# Reading the interface between a nanobody and the glycine cleavage H protein

On the glycine cleavage system H protein from an unclassified Lentisphaerota bacterium, our nanobody covers a patch where a helix meets short strands and loops. The surface mixes hydrophobic side chains with polar and acidic ones. Every structure and every change in binding described here is a computer prediction, with no experiment behind it.

Target: MAKYYLKTHEWAKIEGDEATIGISAYAAKELGDITYVELPKEGADVIVGDPIGVVESVKAASDVYSPLSGTVTAVNRNLDDDPGIVSNSPEEKGWICKLENIDLDELEDLLTEEDYQKFLKTL

Starting nanobody: QVQLQESGGGLVQAGGSLRLSCAASGRTDSLYFMGWFRKAPGKEREFVAAINLIPGYTYYADSVKGRFAFSRDNAKNTVYLQMNSLKPEDTAVYYCVATDHFFISYSNEEDYQYWGQGTQVTVSS

Co-folded model of the target and the binder:
Amino acid sequence: MAKYYLKTHEWAKIEGDEATIGISAYAAKELGDITYVELPKEGADVIVGDPIGVVESVKAASDVYSPLSGTVTAVNRNLDDDPGIVSNSPEEKGWICKLENIDLDELEDLLTEEDYQKFLKTL
Amino acid sequence: QVQLQESGGGLVQAGGSLRLSCAASGRTDSLYFMGWFRKAPGKEREFVAAINLIPGYTYYADSVKGRFAFSRDNAKNTVYLQMNSLKPEDTAVYYCVATDHFFISYSNEEDYQYWGQGTQVTVSS
């Protein structure tokens, strides 16, 4: 089980050919209190780098870009009623969606957690 | 920081095409978004197009979708706006914009901190 990041601050947690997707703790902190999450549709095929959702706070709205290509098989419906979960537990309970049929070759373009932490220091 | 230099504006007949260029210099590796806004006489400045430079995903105002195409050349730190099927309503000064902030509204001009001087596009009927 490995976790990877985009410079746009999404994470992907990989288990076999399934990925769980969310936004990083850094992103959640920078956005502040999350007030709305637009979830992707279950069954949608997504391409790496495309927007798959939106996170909104009182300060901003930001697209959530997919770290990987795949098929959306689950979305976190708890966020419909309590988007604050993303603010309070961004890297665990605040997951946004799950993908299956992912392309593992695309992991080469993602950051490991260590490289993501180095990247954050440049900001 | 970042300096932006537009080029490619000019006079063109309705139905014609132009390609705008915006060359970025300075701390360009810190940029998250680049885009274009335009100001027509007697109108508010309005969003035209933007690109998130990380995934390369592009966004367009409804009035230009299907006619304008945003692209980039990373080797030259340059973005392009291909403008096809031009209409007199597209007449404006076009401004290249950029920001090193990720959490923005890409269509909100106040979220862009770097602005070019503008290039005039005139579409004759």

Numbering runs sequentially along each chain, without an antibody scheme. At the start, the nanobody's CDR1 reaches target K7 and H9. CDR2 spreads over the target's K7, T8, G49, P51, D63 and Y65, while CDR3 lies against T8, H9 and the helix bearing A27, E30 and L31. All substitutions are in the nanobody, and each variant is compared with its parent, the best design so far.

1. N52K/F102Y is predicted to bind more weakly. In the parent, N52 hydrogen-bonds to target Y65 and F102 rests on target T8 and H9. The variant adds a long, charged side chain and a hydroxyl at these sites, but its pose is too uncertain to show which matters.

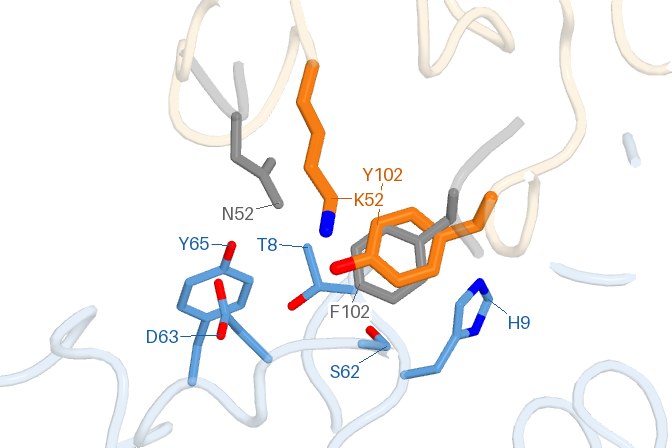
N52K and F102Y near target T8, H9 and Y65, with old side chains gray, new ones orange and target residues blue. Throughout, dashed lines are the polar contacts of just the one model drawn; only those that persist from model to model count as bonds in the text.

2. F33L/F103S also weakens predicted binding. F33 only grazes target Y65, whereas F103 covers target H9, A27, E30 and L31. Serine is probably too small to replace that ring, though F33L may contribute and no reliable pose emerges.

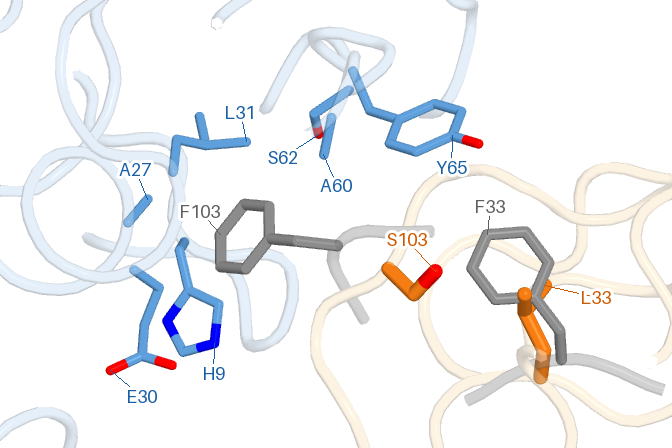
F33L and F103S with target H9, A27, E30, L31 and Y65.

3. P55V is predicted to bind much more tightly and becomes the parent. Valine touches the same target residues as proline, G49 and Y65, so the contacts do not explain the gain. Freeing the backbone from proline's ring may let CDR2 settle better while keeping a compact hydrophobic side chain.

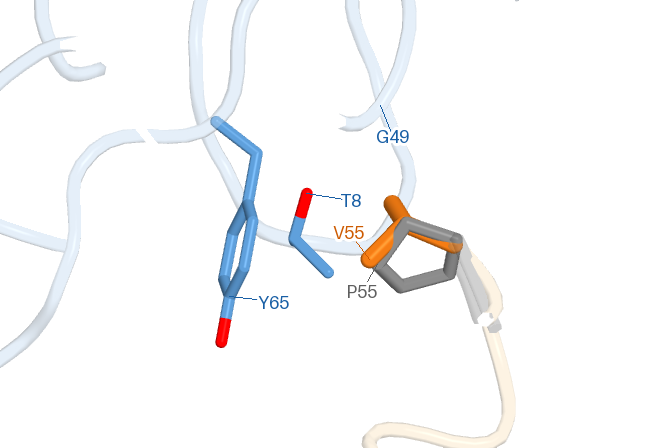
P55V beside target G49 and Y65.

4. With Y57H, predicted binding is weaker. Tyrosine lies against target D50 and P51, and the smaller histidine keeps only P51. The reduced coverage may account for the drop.

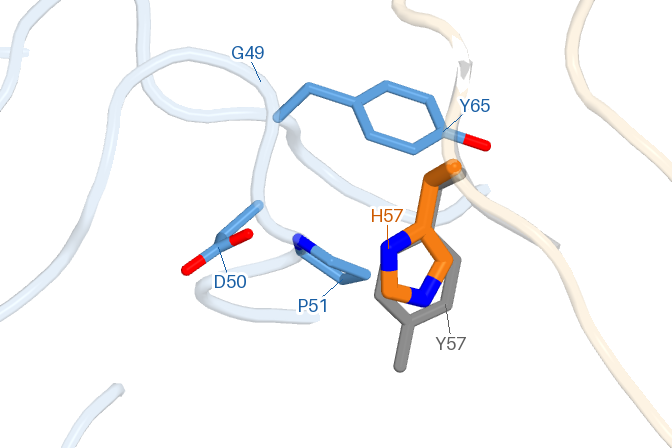
Y57H beside target D50 and P51.

5. Y32K/I54L is expected to bind more weakly. Y32 brushes target K7, H9, F119 and L123, while lysine finds no steady partner. Leucine adds target K7 to isoleucine's contact with T8, but the whole nanobody shifts. Its F33 and Y57 gain contacts, while N52 loses target Y65 and V55 loses target G49, apparently a poor trade.

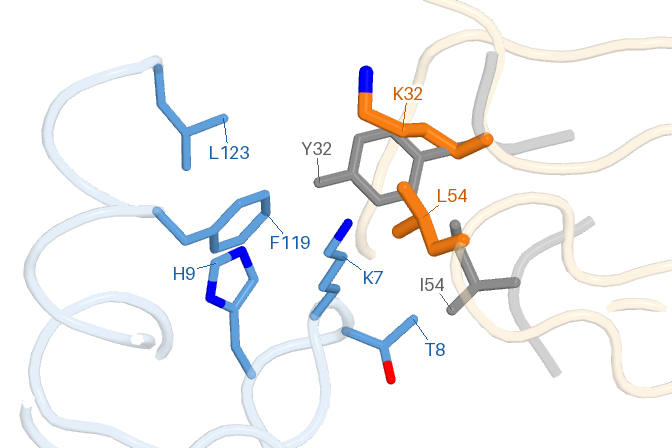
Y32K and I54L with target K7, T8, H9, F119 and L123.

6. Predicted binding is far weaker for D29F/F102W. D29 has no steady target contact, and F102 sits against target T8, H9 and Y65. Both sites gain bulk, and without a trustworthy pose their effects cannot be separated.

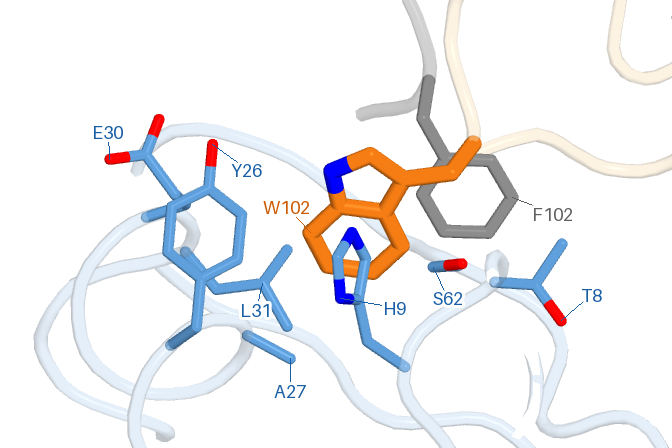
F102W among target T8, H9, A27 and L31.

7. Y57H/F102W is predicted to bind more tightly and is carried forward. H57 again keeps only target P51. Tryptophan leaves target T8 and Y65, retains H9 and reaches A27 and L31 on the helix. Nanobody Y32 gains a hydrogen bond to the target's K7 backbone and a contact with T8, F103 trades target A27 for A60, and Y59 loses its packing against target D63. Since Y57H alone was unfavorable, the broad indole ring likely drives the gain. Variant 6 may therefore have suffered from D29F, unless tryptophan needs H57.

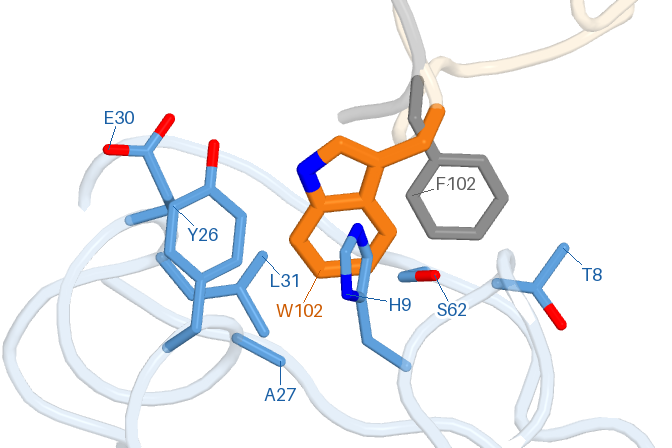
F102W with target H9 and the helix residues A27 and L31.

8. N52L/V55F is predicted to bind much more weakly. Leucine still touches target Y65 but cannot form asparagine's hydrogen bond. Phenylalanine keeps target G49 and Y65 and adds L6, yet nanobody I54 loses T8, H57 loses P51, and Y59 loses its hydrogen bond to D63. The added bulk may pry CDR2 away from the surface.

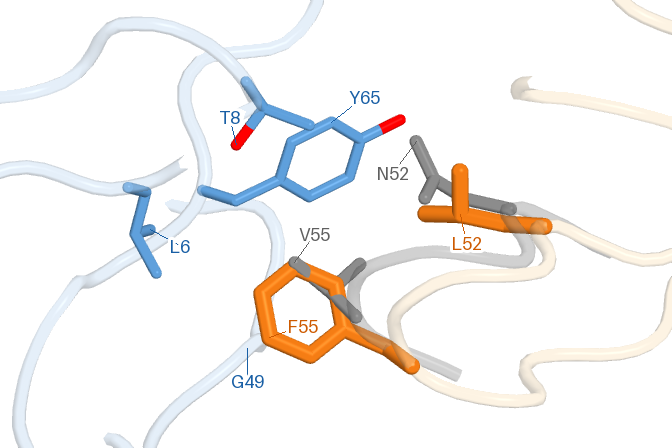
N52L and V55F near target L6, G49 and Y65.

9. For I54N/Y59N, predicted binding falls sharply and the pose is unreliable. The parent's I54 rests on target T8, and Y59 hydrogen-bonds to target D63 and Y65. Asparagine offers less greasy surface than isoleucine and probably cannot match tyrosine's reach.

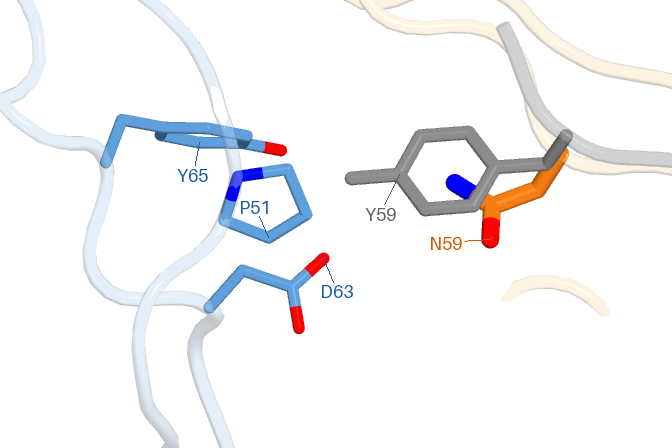
Y59N with target P51, D63 and Y65.

10. V55G/W102F gives far weaker predicted binding, with no dependable pose. Glycine removes the side chain touching target G49 and Y65, and phenylalanine shrinks the ring against target H9, A27 and L31. Both positions changed in earlier gains, so either loss could matter.

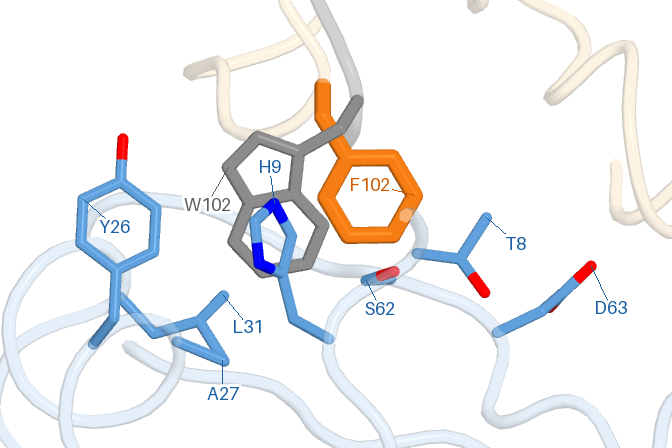
W102F near target H9, A27 and L31.

11. Y59L is expected to bind more weakly. Tyrosine's hydrogen bonds to target D63 and Y65 disappear, and leucine makes no lasting contact. Nanobody Y106 picks up both bonds and H57 reaches Y65, which may cushion the loss. This single substitution shows that position 59 matters, probably through its long reach and polar tip.

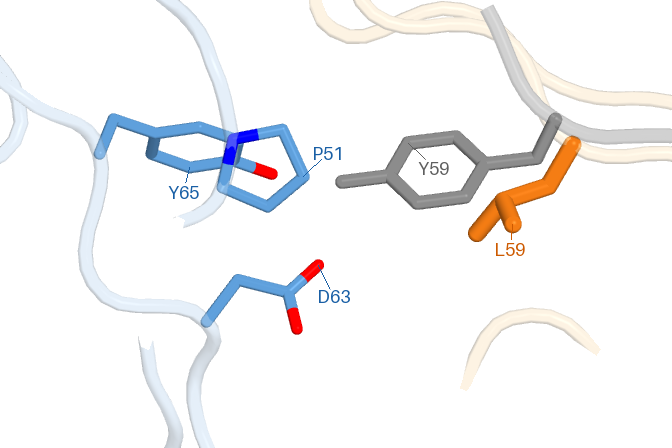
Y59L beside target D63 and Y65.

12. F33K/F103T is predicted to bind far more weakly. It puts a charge at a site that only skims target Y65, and a small polar group in place of the ring on target E30, L31 and A60. Either could be disruptive, and the pose is too doubtful to say.

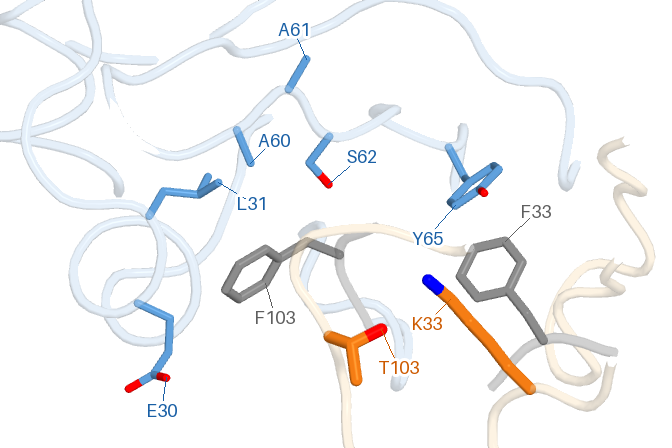
F33K and F103T with target E30, L31, A60 and Y65.

13. I54L/F103N weakens predicted binding. Leucine again touches target K7 as well as T8. Asparagine only brushes the target's E30, L31 and A60, where phenylalanine sat snugly, along with A61 and S62. Lost hydrophobic packing is a plausible cause, though I54L has now appeared in two weaker variants.

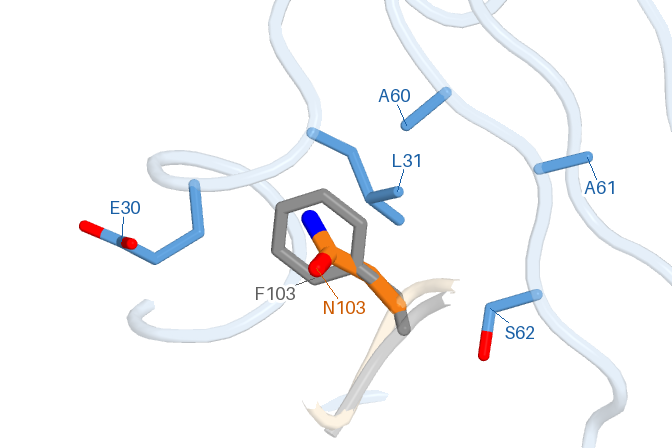
F103N facing target E30, L31, A60, A61 and S62.

14. N52Q/F103L is predicted to bind more tightly and becomes the parent. Glutamine lies against target Y65 without asparagine's hydrogen bond, so that bond appears dispensable. Leucine keeps target E30, L31 and A60, suggesting this patch needs no aromatic ring. Nanobody I54 gains target K7, while W102 loses target L31. Neither substitution is tested alone, so the credit belongs to the pair.

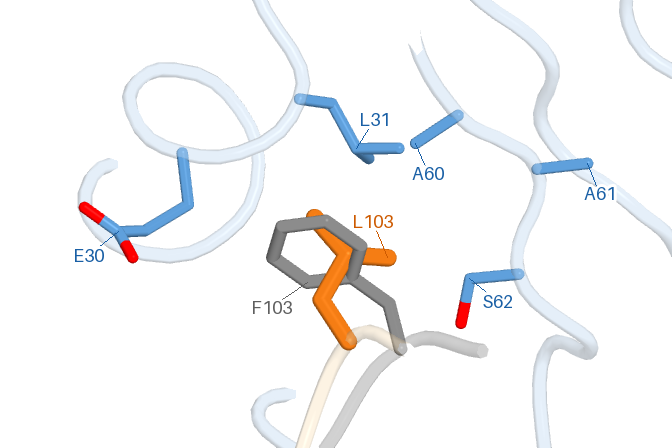
F103L against target E30, L31 and A60.

15. With F33L/L103D, predicted binding is much weaker and no clear pose forms. F33 has only a glancing contact with target Y65. Aspartate would replace leucine's packing on target L31 and A60 with a negative charge near E30, a likely mismatch, although F33L may share the cost.

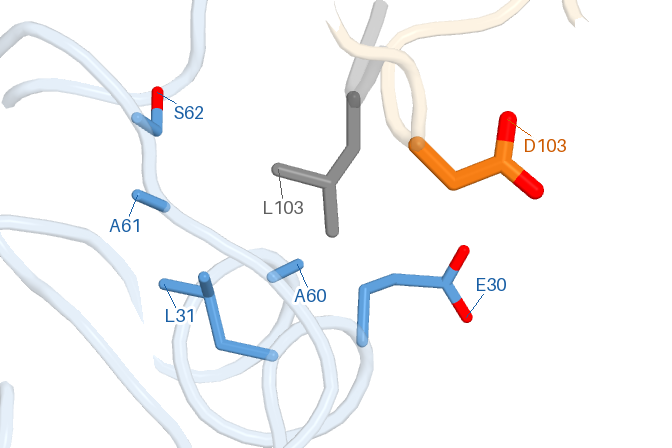
L103D, laid onto the parent's pose, near target E30, L31 and A60.

16. Y59F/W102Q is expected to bind far more weakly. Phenylalanine lacks the hydroxyl that bonds to target D63 and Y65, and glutamine lacks the flat face covering target H9, Y26, A27 and E30. The pose is uncertain, but losing both anchors could explain the drop.

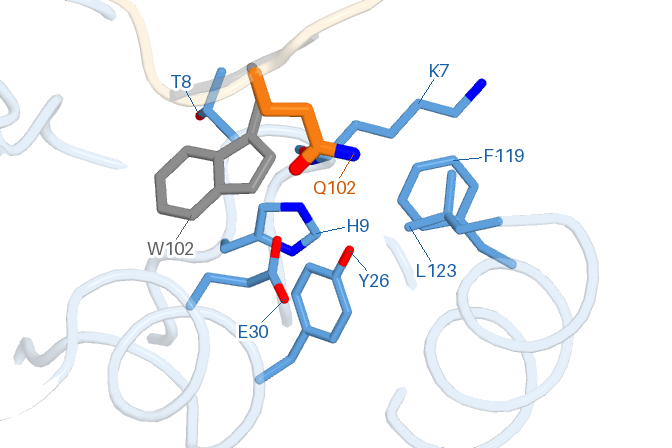
W102Q, laid onto the parent's pose, near target H9, Y26 and E30.

17. Y32R/L103F is predicted to bind much more weakly, without a convincing pose. The parent's Y32 bonds to the target's K7 backbone and rests on T8, while L103 covers target E30, L31 and A60. Earlier parents accommodated F103, so suspicion falls on placing arginine's charge near K7, though no variant isolates it.

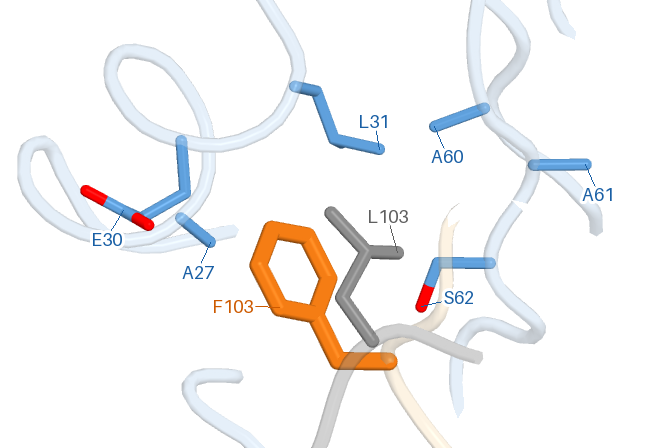
L103F with target E30, L31 and A60.

The best design is variant 14, carrying N52Q/P55V/Y57H/F102W/F103L. It is predicted to bind much more tightly than the starting nanobody, and its modelled interface is confident.

Final nanobody: QVQLQESGGGLVQAGGSLRLSCAASGRTDSLYFMGWFRKAPGKEREFVAAIQLIVGHTYYADSVKGRFAFSRDNAKNTVYLQMNSLKPEDTAVYYCVATDHWLISYSNEEDYQYWGQGTQVTVSS

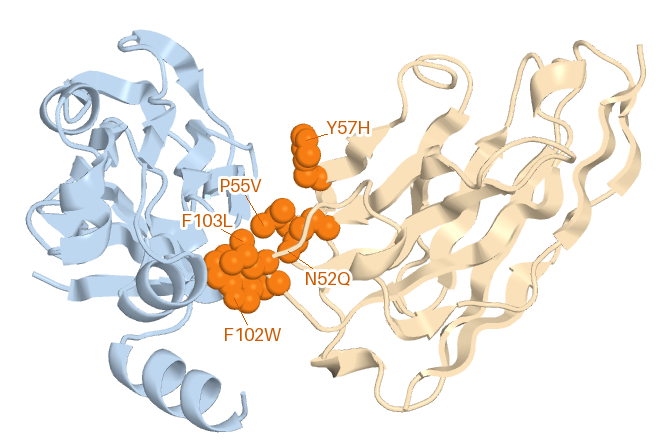
The final complex, with the target pale blue, the nanobody pale orange and side chains that differ from the start as orange spheres.

For this target, the predictions favor hydrophobic coverage of the helix by CDR3. A broad tryptophan at nanobody position 102 spans target H9, Y26, A27 and E30, and leucine at 103 covers E30, L31 and A60.

Around target Y65, they favor a compact valine at nanobody position 55, the clearest single gain, and a tyrosine at 59 that hydrogen-bonds to D63 and Y65. Q52 and H57 also lie against Y65, but appear in gains only alongside other substitutions. Nanobody Y32 and I54 hold the target's K7–T8 loop.

The predictions argue against leucine at nanobody position 59. With less certainty, because the changes came in pairs, they also disfavor polar or acidic residues at 103, smaller side chains at 102, glycine or a bulky ring at 55, positive charge at 32, and replacing F33 or I54.